# Designing a nanobody against Mvol_0252

The target is the UPF0235 protein Mvol_0252 from Methanococcus voltae.

Target sequence: MSKSAELTKLLDEVVKEASNGVYVNIDVSTNAKKNEIGKINEWRKRLEIRIKQQPVEGKANKAILKFIKSELNLKTDVEIATGSTNSQKTLFFKDLDKNTILKKLNLLNSID

Starting nanobody, numbered sequentially along the chain: QVQLAETGGGLVQPGGARTLSCAASESISNFLEFGWYRQAPGKPRELVAEIFIFGSTTYGDSLKGRFTISRDNAANTVNLQMNNLAPEDTALYYCNAFRRLRGRPQSYWGQGTQVTVSS

Predicted starting complex, target first:
């Protein structure tokens, strides 16, 4: 399998399109030095997210959603679909498609 | 402070065409994204089109290929060409610009321009 085909297969396991939005599998680290959208972990097949918040009573979840919405310039809702009490979560991005999410994630590496 | 100014709105007959322009107080090349959004009375704001710094675009589902977003570097504007307009396209149209400055996301909105398609 070519390197390009392997990357495509990995992205399809991390980002899944649905009829009214997009699911993204993430892996969350709390108590980080800064909030950050990291790289895709090829072994876990999840997008790494670092958050400064402690994992107390769902506060980390609210911080994740606020951070993601701001970082990706999103104008539609983001919610936690699964894993609300687990570091391995799935986010749902309402009213967006897969290509838009991938383009926004790619921009994180382009300009600063 | 970045400022955005939308122009090109007004009254148009069904089936008509119109171009909206978003002028920025800085070079449009300084931004990662521009987007056009619209909001009809009593409805949530919805995506019309986005254009990304490297030229790729995305469109809202309800547009059916009637709208085109583009950059005009000479005029320093981001334009929305709207064709075959219908009463359901009546809305206040907003420009949004996005960049990261020293790692911080910054999002800016214009005041909007009204497009009214007669019924």
């Amino acid at each position: 399998m070519s390197k390009s085909a392997e990357l495509t297969k990995l992205l399809d396991e991390v980002v899944k399109e649905a009829s009214n939005g997009v699911y993204v599998n993430i892996d969350v680290s709390t108590n980080a030095k800064k909030n950050e959208i990291g790289k895709i972990n090829e072994w876990r097949k999840r997008l790494e997210i670092r958050i400064k918040q402690q994992p107390v009573e769902g506060k980390a979840n609210k911080a994740i959603l606020k951070f993601i919405k701001s970082e990706l310039n999103l104008k539609t809702d983001v919610e936690i679909a699964t894993g609300s009490t687990n570091s391995q979560k799935t986010l749902f991005f309402k009213d967006l498609d897969k290509n838009t999410i991938l383009k926004k994630l790619n921009l994180l590496n382009s300009i600063d | 402070q970045v400022q955005l100014a939308e122009t090109g709105g007004g009254l148009v007959q069904p089936g008509g065409a119109r171009t909206l322009s978003c002028a920025a107080s800085e070079s449009i090349s300084n931004f990662l994204e521009f987007g056009w959004y619209r909001q009809a009375p009593g409805k949530p704001r919805e995506l019309v089109a986005e254009i990304f710094i490297f030229g790729s675009t995305t469109y809202g589902d309800s547009l059916k290929g009637r709208f085109t977003i583009s950059r005009d570097n000479a005029a320093n504007t981001v334009n929305l060409q709207m064709n075959n307009l219908a009463p359901e396209d009546t809305a206040l149209y907003y420009c949004n610009a996005f960049r990261r400055l020293r790692g911080r996301p910054q999002s800016y909105w214009g005041q909007g321009t009204q497009v009214t398609v007669s019924s």

All the structures and effects that follow are computed predictions, with no experimental measurement behind them.

## 1. F52W

We begin in the binder's CDR2 with F52W, and the mutant is a far poorer predicted binder. F52 rests against K103 and L107 on a target helix, whereas the tryptophan mutant has no reliable binding position. The larger ring may be hard to accommodate among its present neighbours. The starting design remains the incumbent, our best so far.

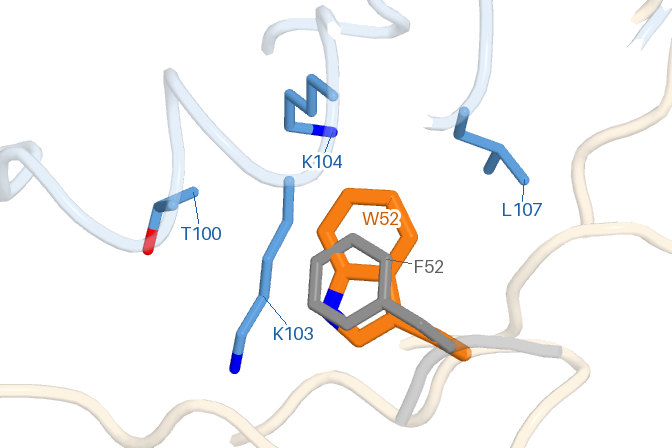
F52W beside target T100, K103, K104 and L107, with the old side chain gray, the new one orange and target residues blue. Each close-up shows one of several predicted models, with close polar atoms joined by dashes; only those that persist from model to model count as bonds in the text.

## 2. E50L

With E50L, also in CDR2, the modelled interface improves. That may surprise you, because E50 forms a salt bridge with target K104, and leucine only grazes T100 and K104.

But look at the rest of the binder. F52 now packs against K104 and T58 hydrogen-bonds to target T100, although E33 loses contact with target L107 and D61 comes near the like-charged target D97. Since E33 already pairs with K104, a second acid may cost more to strip of water than it returns. This mutant becomes the incumbent.

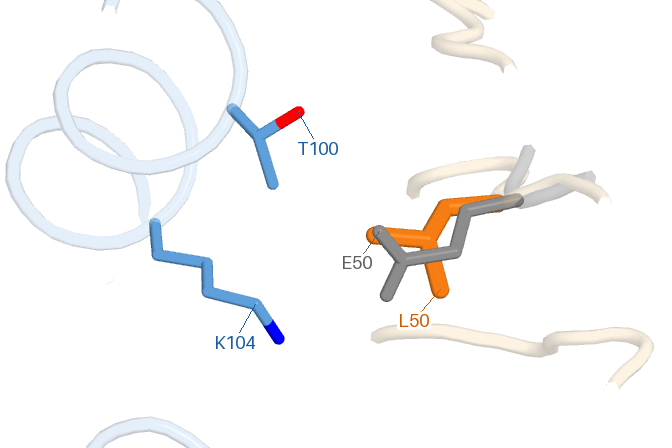
E50L with target T100 and K104.

## 3. P105K

In CDR3, P105K is expected to hurt badly. The proline sits against target S70 and E71, and although you might imagine lysine reaching that glutamate, no dependable complex emerges. Proline's rigid ring may be holding the loop in shape. We keep P105.

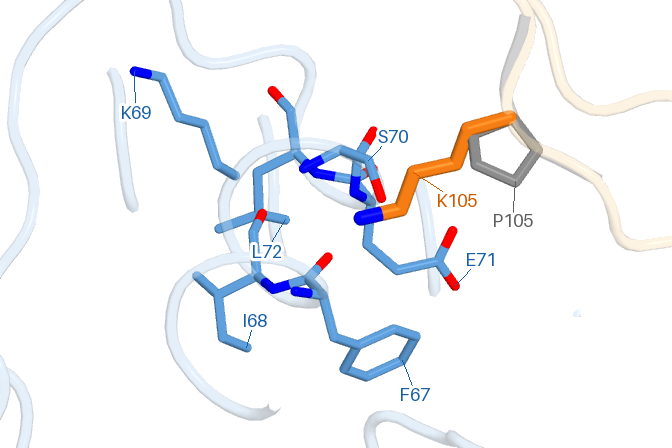
P105K overlaid on the earlier pose, near target S70, E71 and L72.

## 4. L50F and F52Y

Now we combine L50F and F52Y in CDR2, and predicted affinity is much lower. L50 lightly touches the target, while F52 packs against target K103, K104 and L107. With both replaced, the binder's placement becomes uncertain. The added ring might crowd the site, or the hydroxyl might lack a partner, but we cannot separate these effects. Neither replacement stays.

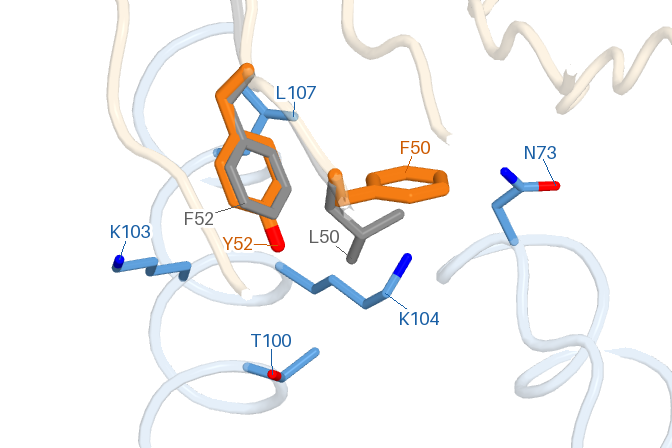
L50F and F52Y overlaid on the earlier pose, with target N73, T100, K103, K104 and L107.

## 5. E33V

Over in CDR1, E33V is predicted to be severely damaging. E33 links separate parts of the target, hydrogen-bonding to N73 in a loop and forming a salt bridge with K104 in a helix. Valine's side chain can do neither, which plausibly explains why the mutant finds no convincing fit. The glutamate stays.

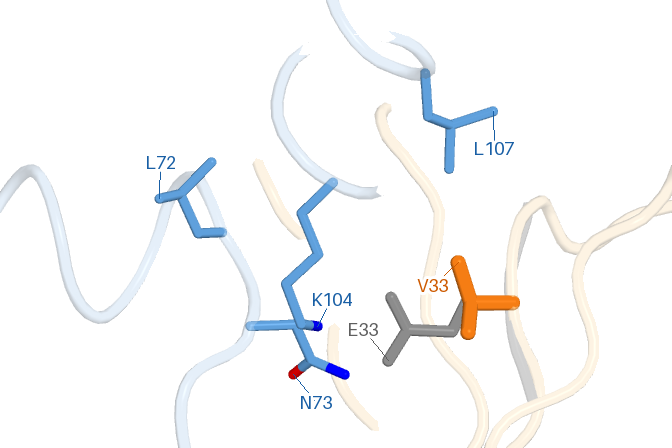
E33V overlaid on the earlier pose, with target L72, N73, K104 and L107.

## 6. F52P

Back in CDR2, the modelled interface deteriorates sharply with F52P. We give up the aromatic ring that lies against target K103, K104 and L107, and no trustworthy arrangement takes its place. Proline offers little surface to cover that helix and may also distort the binder's backbone. The incumbent stands.

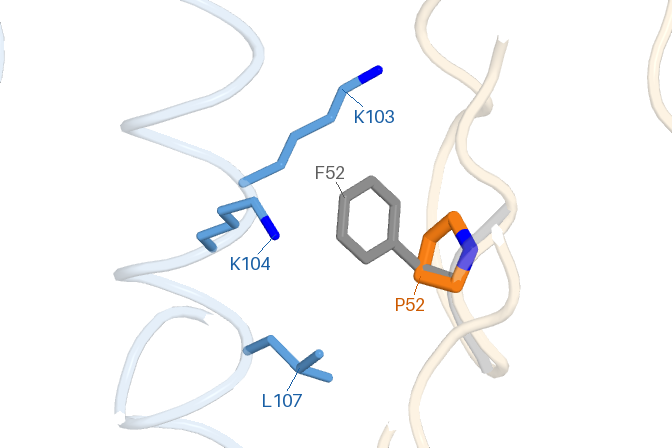
F52P overlaid on the earlier pose, beside target K103, K104 and L107.

## 7. F52W and L101I

Pairing F52W in CDR2 with L101I in CDR3 gives a better predicted binder. Where phenylalanine touches target K103, K104 and L107, tryptophan covers T100, K103 and L107. Its broad ring suits a surface of leucine and the hydrocarbon stem of lysine. Binder position 101 makes no lasting contact before or after.

Remember that F52W is heavily unfavourable in the starting design. The difference could come from having leucine at 50, from an indirect effect of I101, or from both. We carry the pair forward as the new incumbent.

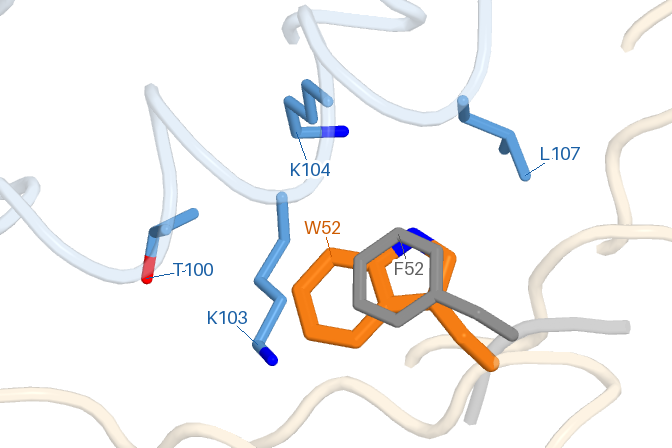
F52W with target T100, K103, K104 and L107.

## 8. E33L and W52D

Next come E33L in CDR1 and W52D in CDR2, which together make a much poorer predicted binder. The first removes the polar links to target N73 and K104, and the second removes the ring covering target T100, K103 and L107. Despite the lysines nearby, the new aspartate yields no credible complex. Either loss could be enough, and we discard both replacements.

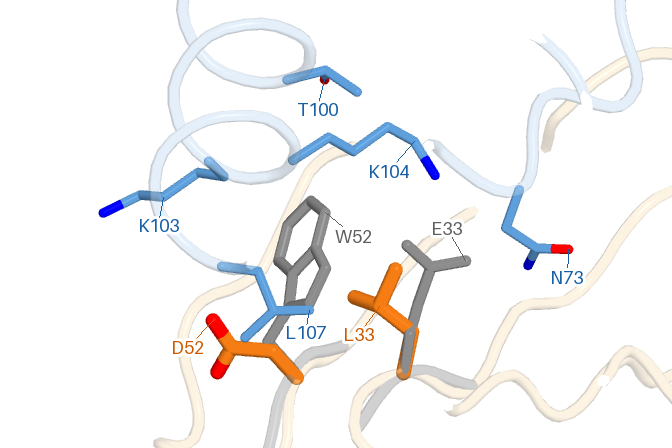
E33L and W52D overlaid on the earlier pose, with target N73, T100, K103, K104 and L107.

## 9. S107A

S107A, in the binder's CDR3, lowers predicted affinity greatly. Serine hydrogen-bonds to target N73 and K75, while alanine merely brushes them. Here we still have a complex to inspect, and the only chemical difference is a hydroxyl group. That suggests this polar target loop needs a bonding partner as well as a close fit. We retain S107.

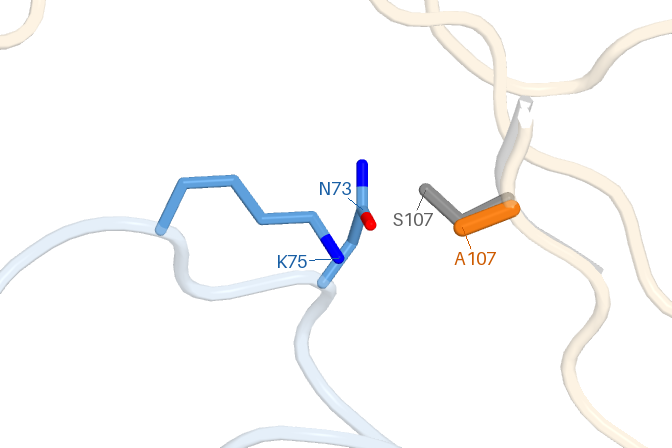
S107A beside target N73 and K75.

## 10. I53K

The CDR2 replacement I53K is predicted to be advantageous. Neither isoleucine nor lysine touches the target consistently, so the contacts here do not explain the gain. Elsewhere, the binder's framework residue L47 now packs against target L96, perhaps through a small shift in how the binder sits. This mutant takes over as the incumbent.

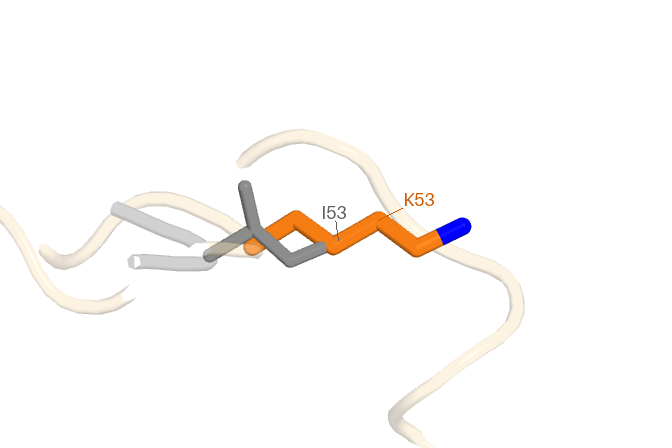
I53K, with no target residue near enough to be drawn.

## 11. E33K

When we reverse a CDR1 charge with E33K, the modelled interface deteriorates drastically. Glutamate's hydrogen bond to target N73 and salt bridge with K104 give way to an unresolved binding position. Lysine would face a like charge at K104, though the valine result suggests that losing the acid is already costly. We leave E33 in place.

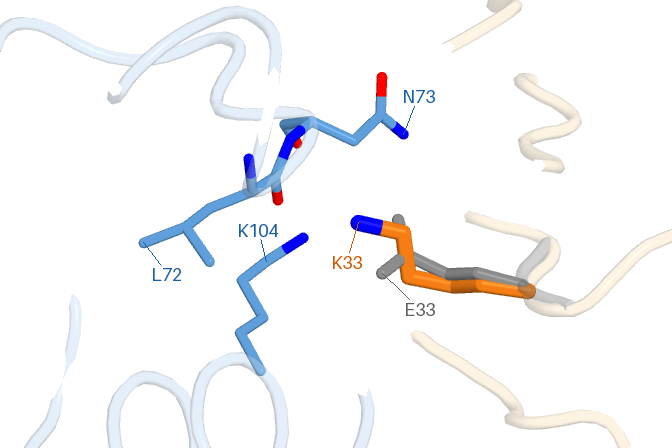
E33K overlaid on the earlier pose, near target L72, N73 and K104.

## 12. E33Y

At the same position, E33Y is expected to hurt a great deal. Tyrosine could in principle hydrogen-bond to target N73, but it is bulky and has no negative charge for target K104. Again, the mutant cannot be placed with confidence. What valine, lysine and tyrosine all lack is the carboxylate, which looks like the essential feature. The incumbent is unchanged.

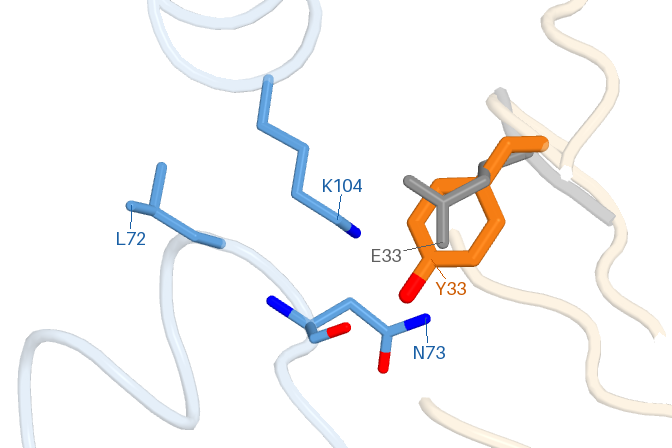
E33Y overlaid on the earlier pose, near target L72, N73 and K104.

## 13. L50E and T58A

Take L50E together with T58A, both in CDR2, and predicted affinity is far lower. E50 restores the salt bridge with target K104. However, T58 packs against target N99 and T100 and hydrogen-bonds to the latter, whereas alanine hardly reaches T100.

The changes spread through the binder. W52 gains contact with K104 and the T57 backbone bonds to target K103, but L47 leaves target L96 and S107 loses its bond to target K75. Given our earlier preference for L50, both replacements may contribute, and the recovered salt bridge does not rescue the pair. We adopt neither.

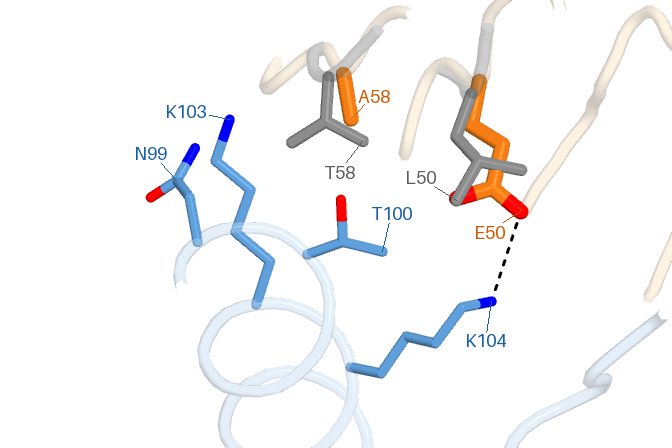
L50E and T58A with target N99, T100, K103 and K104.

## 14. F98N

For F98N in CDR3, the prediction is severe damage. F98 lies against target N73, and the asparagine mutant has no well-defined fit. A polar partner for N73 sounds reasonable, but binder E33, N96 and S107 already supply hydrogen bonds. The ring may instead shelter that network or brace the loop, so F98 stays.

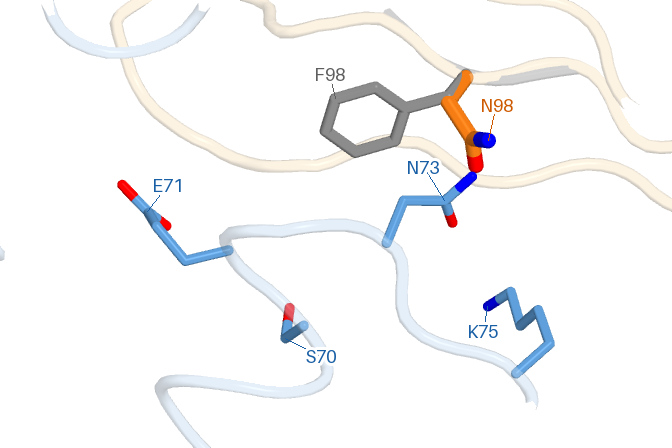
F98N overlaid on the earlier pose, with target S70, E71, N73 and K75.

## 15. P105Y

P105Y, again in CDR3, produces a markedly poorer predicted binder. In the incumbent, proline nestles against target S70, while with tyrosine the binding arrangement is unclear. A flexible, charged side chain and an aromatic one have now fared alike, suggesting that proline's compact shape or backbone restraint matters. We hold on to it.

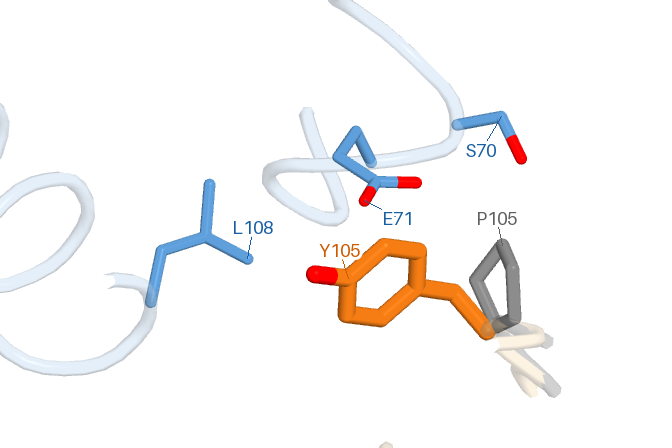
P105Y overlaid on the earlier pose, near target S70, E71 and L108.

## 16. R100F

With the CDR3 replacement R100F, the modelled interface deteriorates heavily. Arginine grips target E71 through a salt bridge and a hydrogen bond to its backbone. Phenylalanine can supply neither, and no reliable complex forms in the model. The nearby hydrophobic target residues L108 and I111 apparently offer too little in exchange. R100 is retained.

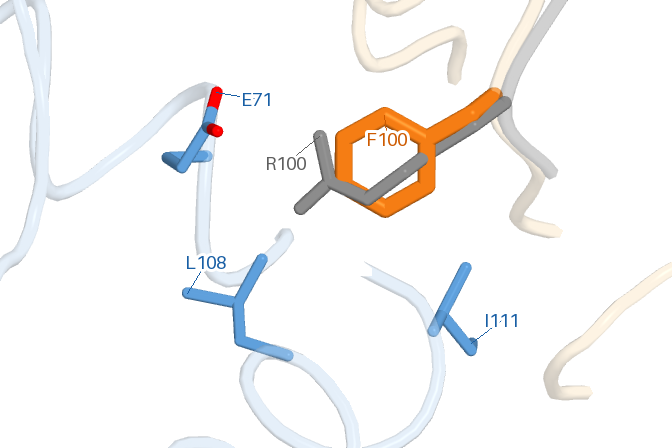
R100F overlaid on the earlier pose, with target E71, L108 and I111.

## What this target wants

The best design overall is the mutant from section 10, carrying E50L, F52W, I53K and L101I. It is a far better predicted binder than the starting nanobody, and its interface is modelled with confidence.

Final sequence: QVQLAETGGGLVQPGGARTLSCAASESISNFLEFGWYRQAPGKPRELVALIWKFGSTTYGDSLKGRFTISRDNAANTVNLQMNNLAPEDTALYYCNAFRRIRGRPQSYWGQGTQVTVSS

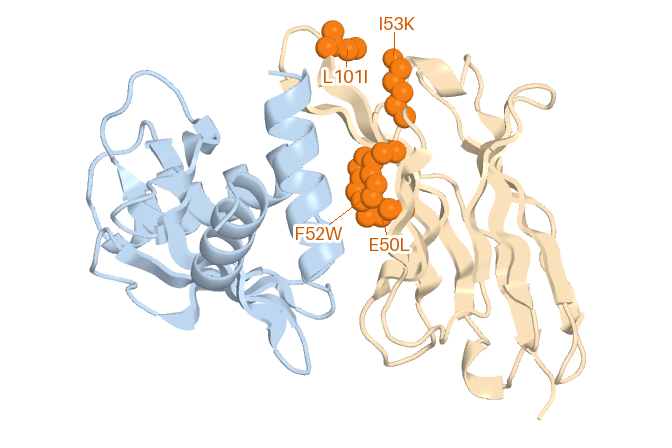
The final complex, with the target pale blue, the binder pale orange and side chains that differ from the start as orange spheres.

The predictions favor precise polar partners around target E71, N73 and K75. Keep an acid at binder position 33 to link N73 with K104, arginine at 100 for E71, and serine's hydroxyl at 107 for N73 and K75. Binder F98 and P105 appear to supply the packing and shape around these bonds. Binder N96 also bonds to N73, and framework Y37, R45 and W109 engage K75, though none of these has been varied.

Along the target helix from N99 to L107, the predictions favor a large aromatic at binder position 52, uncharged leucine at 50 and probably threonine at 58. Tryptophan at 52 is favored only in the company of L50 and I101, and the benefit of K53 seems indirect.

On this evidence, avoid removing the charges at binder positions 33 and 100 or the hydroxyl at 107, shrinking the rings at 52 and 98, or replacing P105. And be wary of a second acid facing target K104, because a salt bridge can form without improving the predicted binder.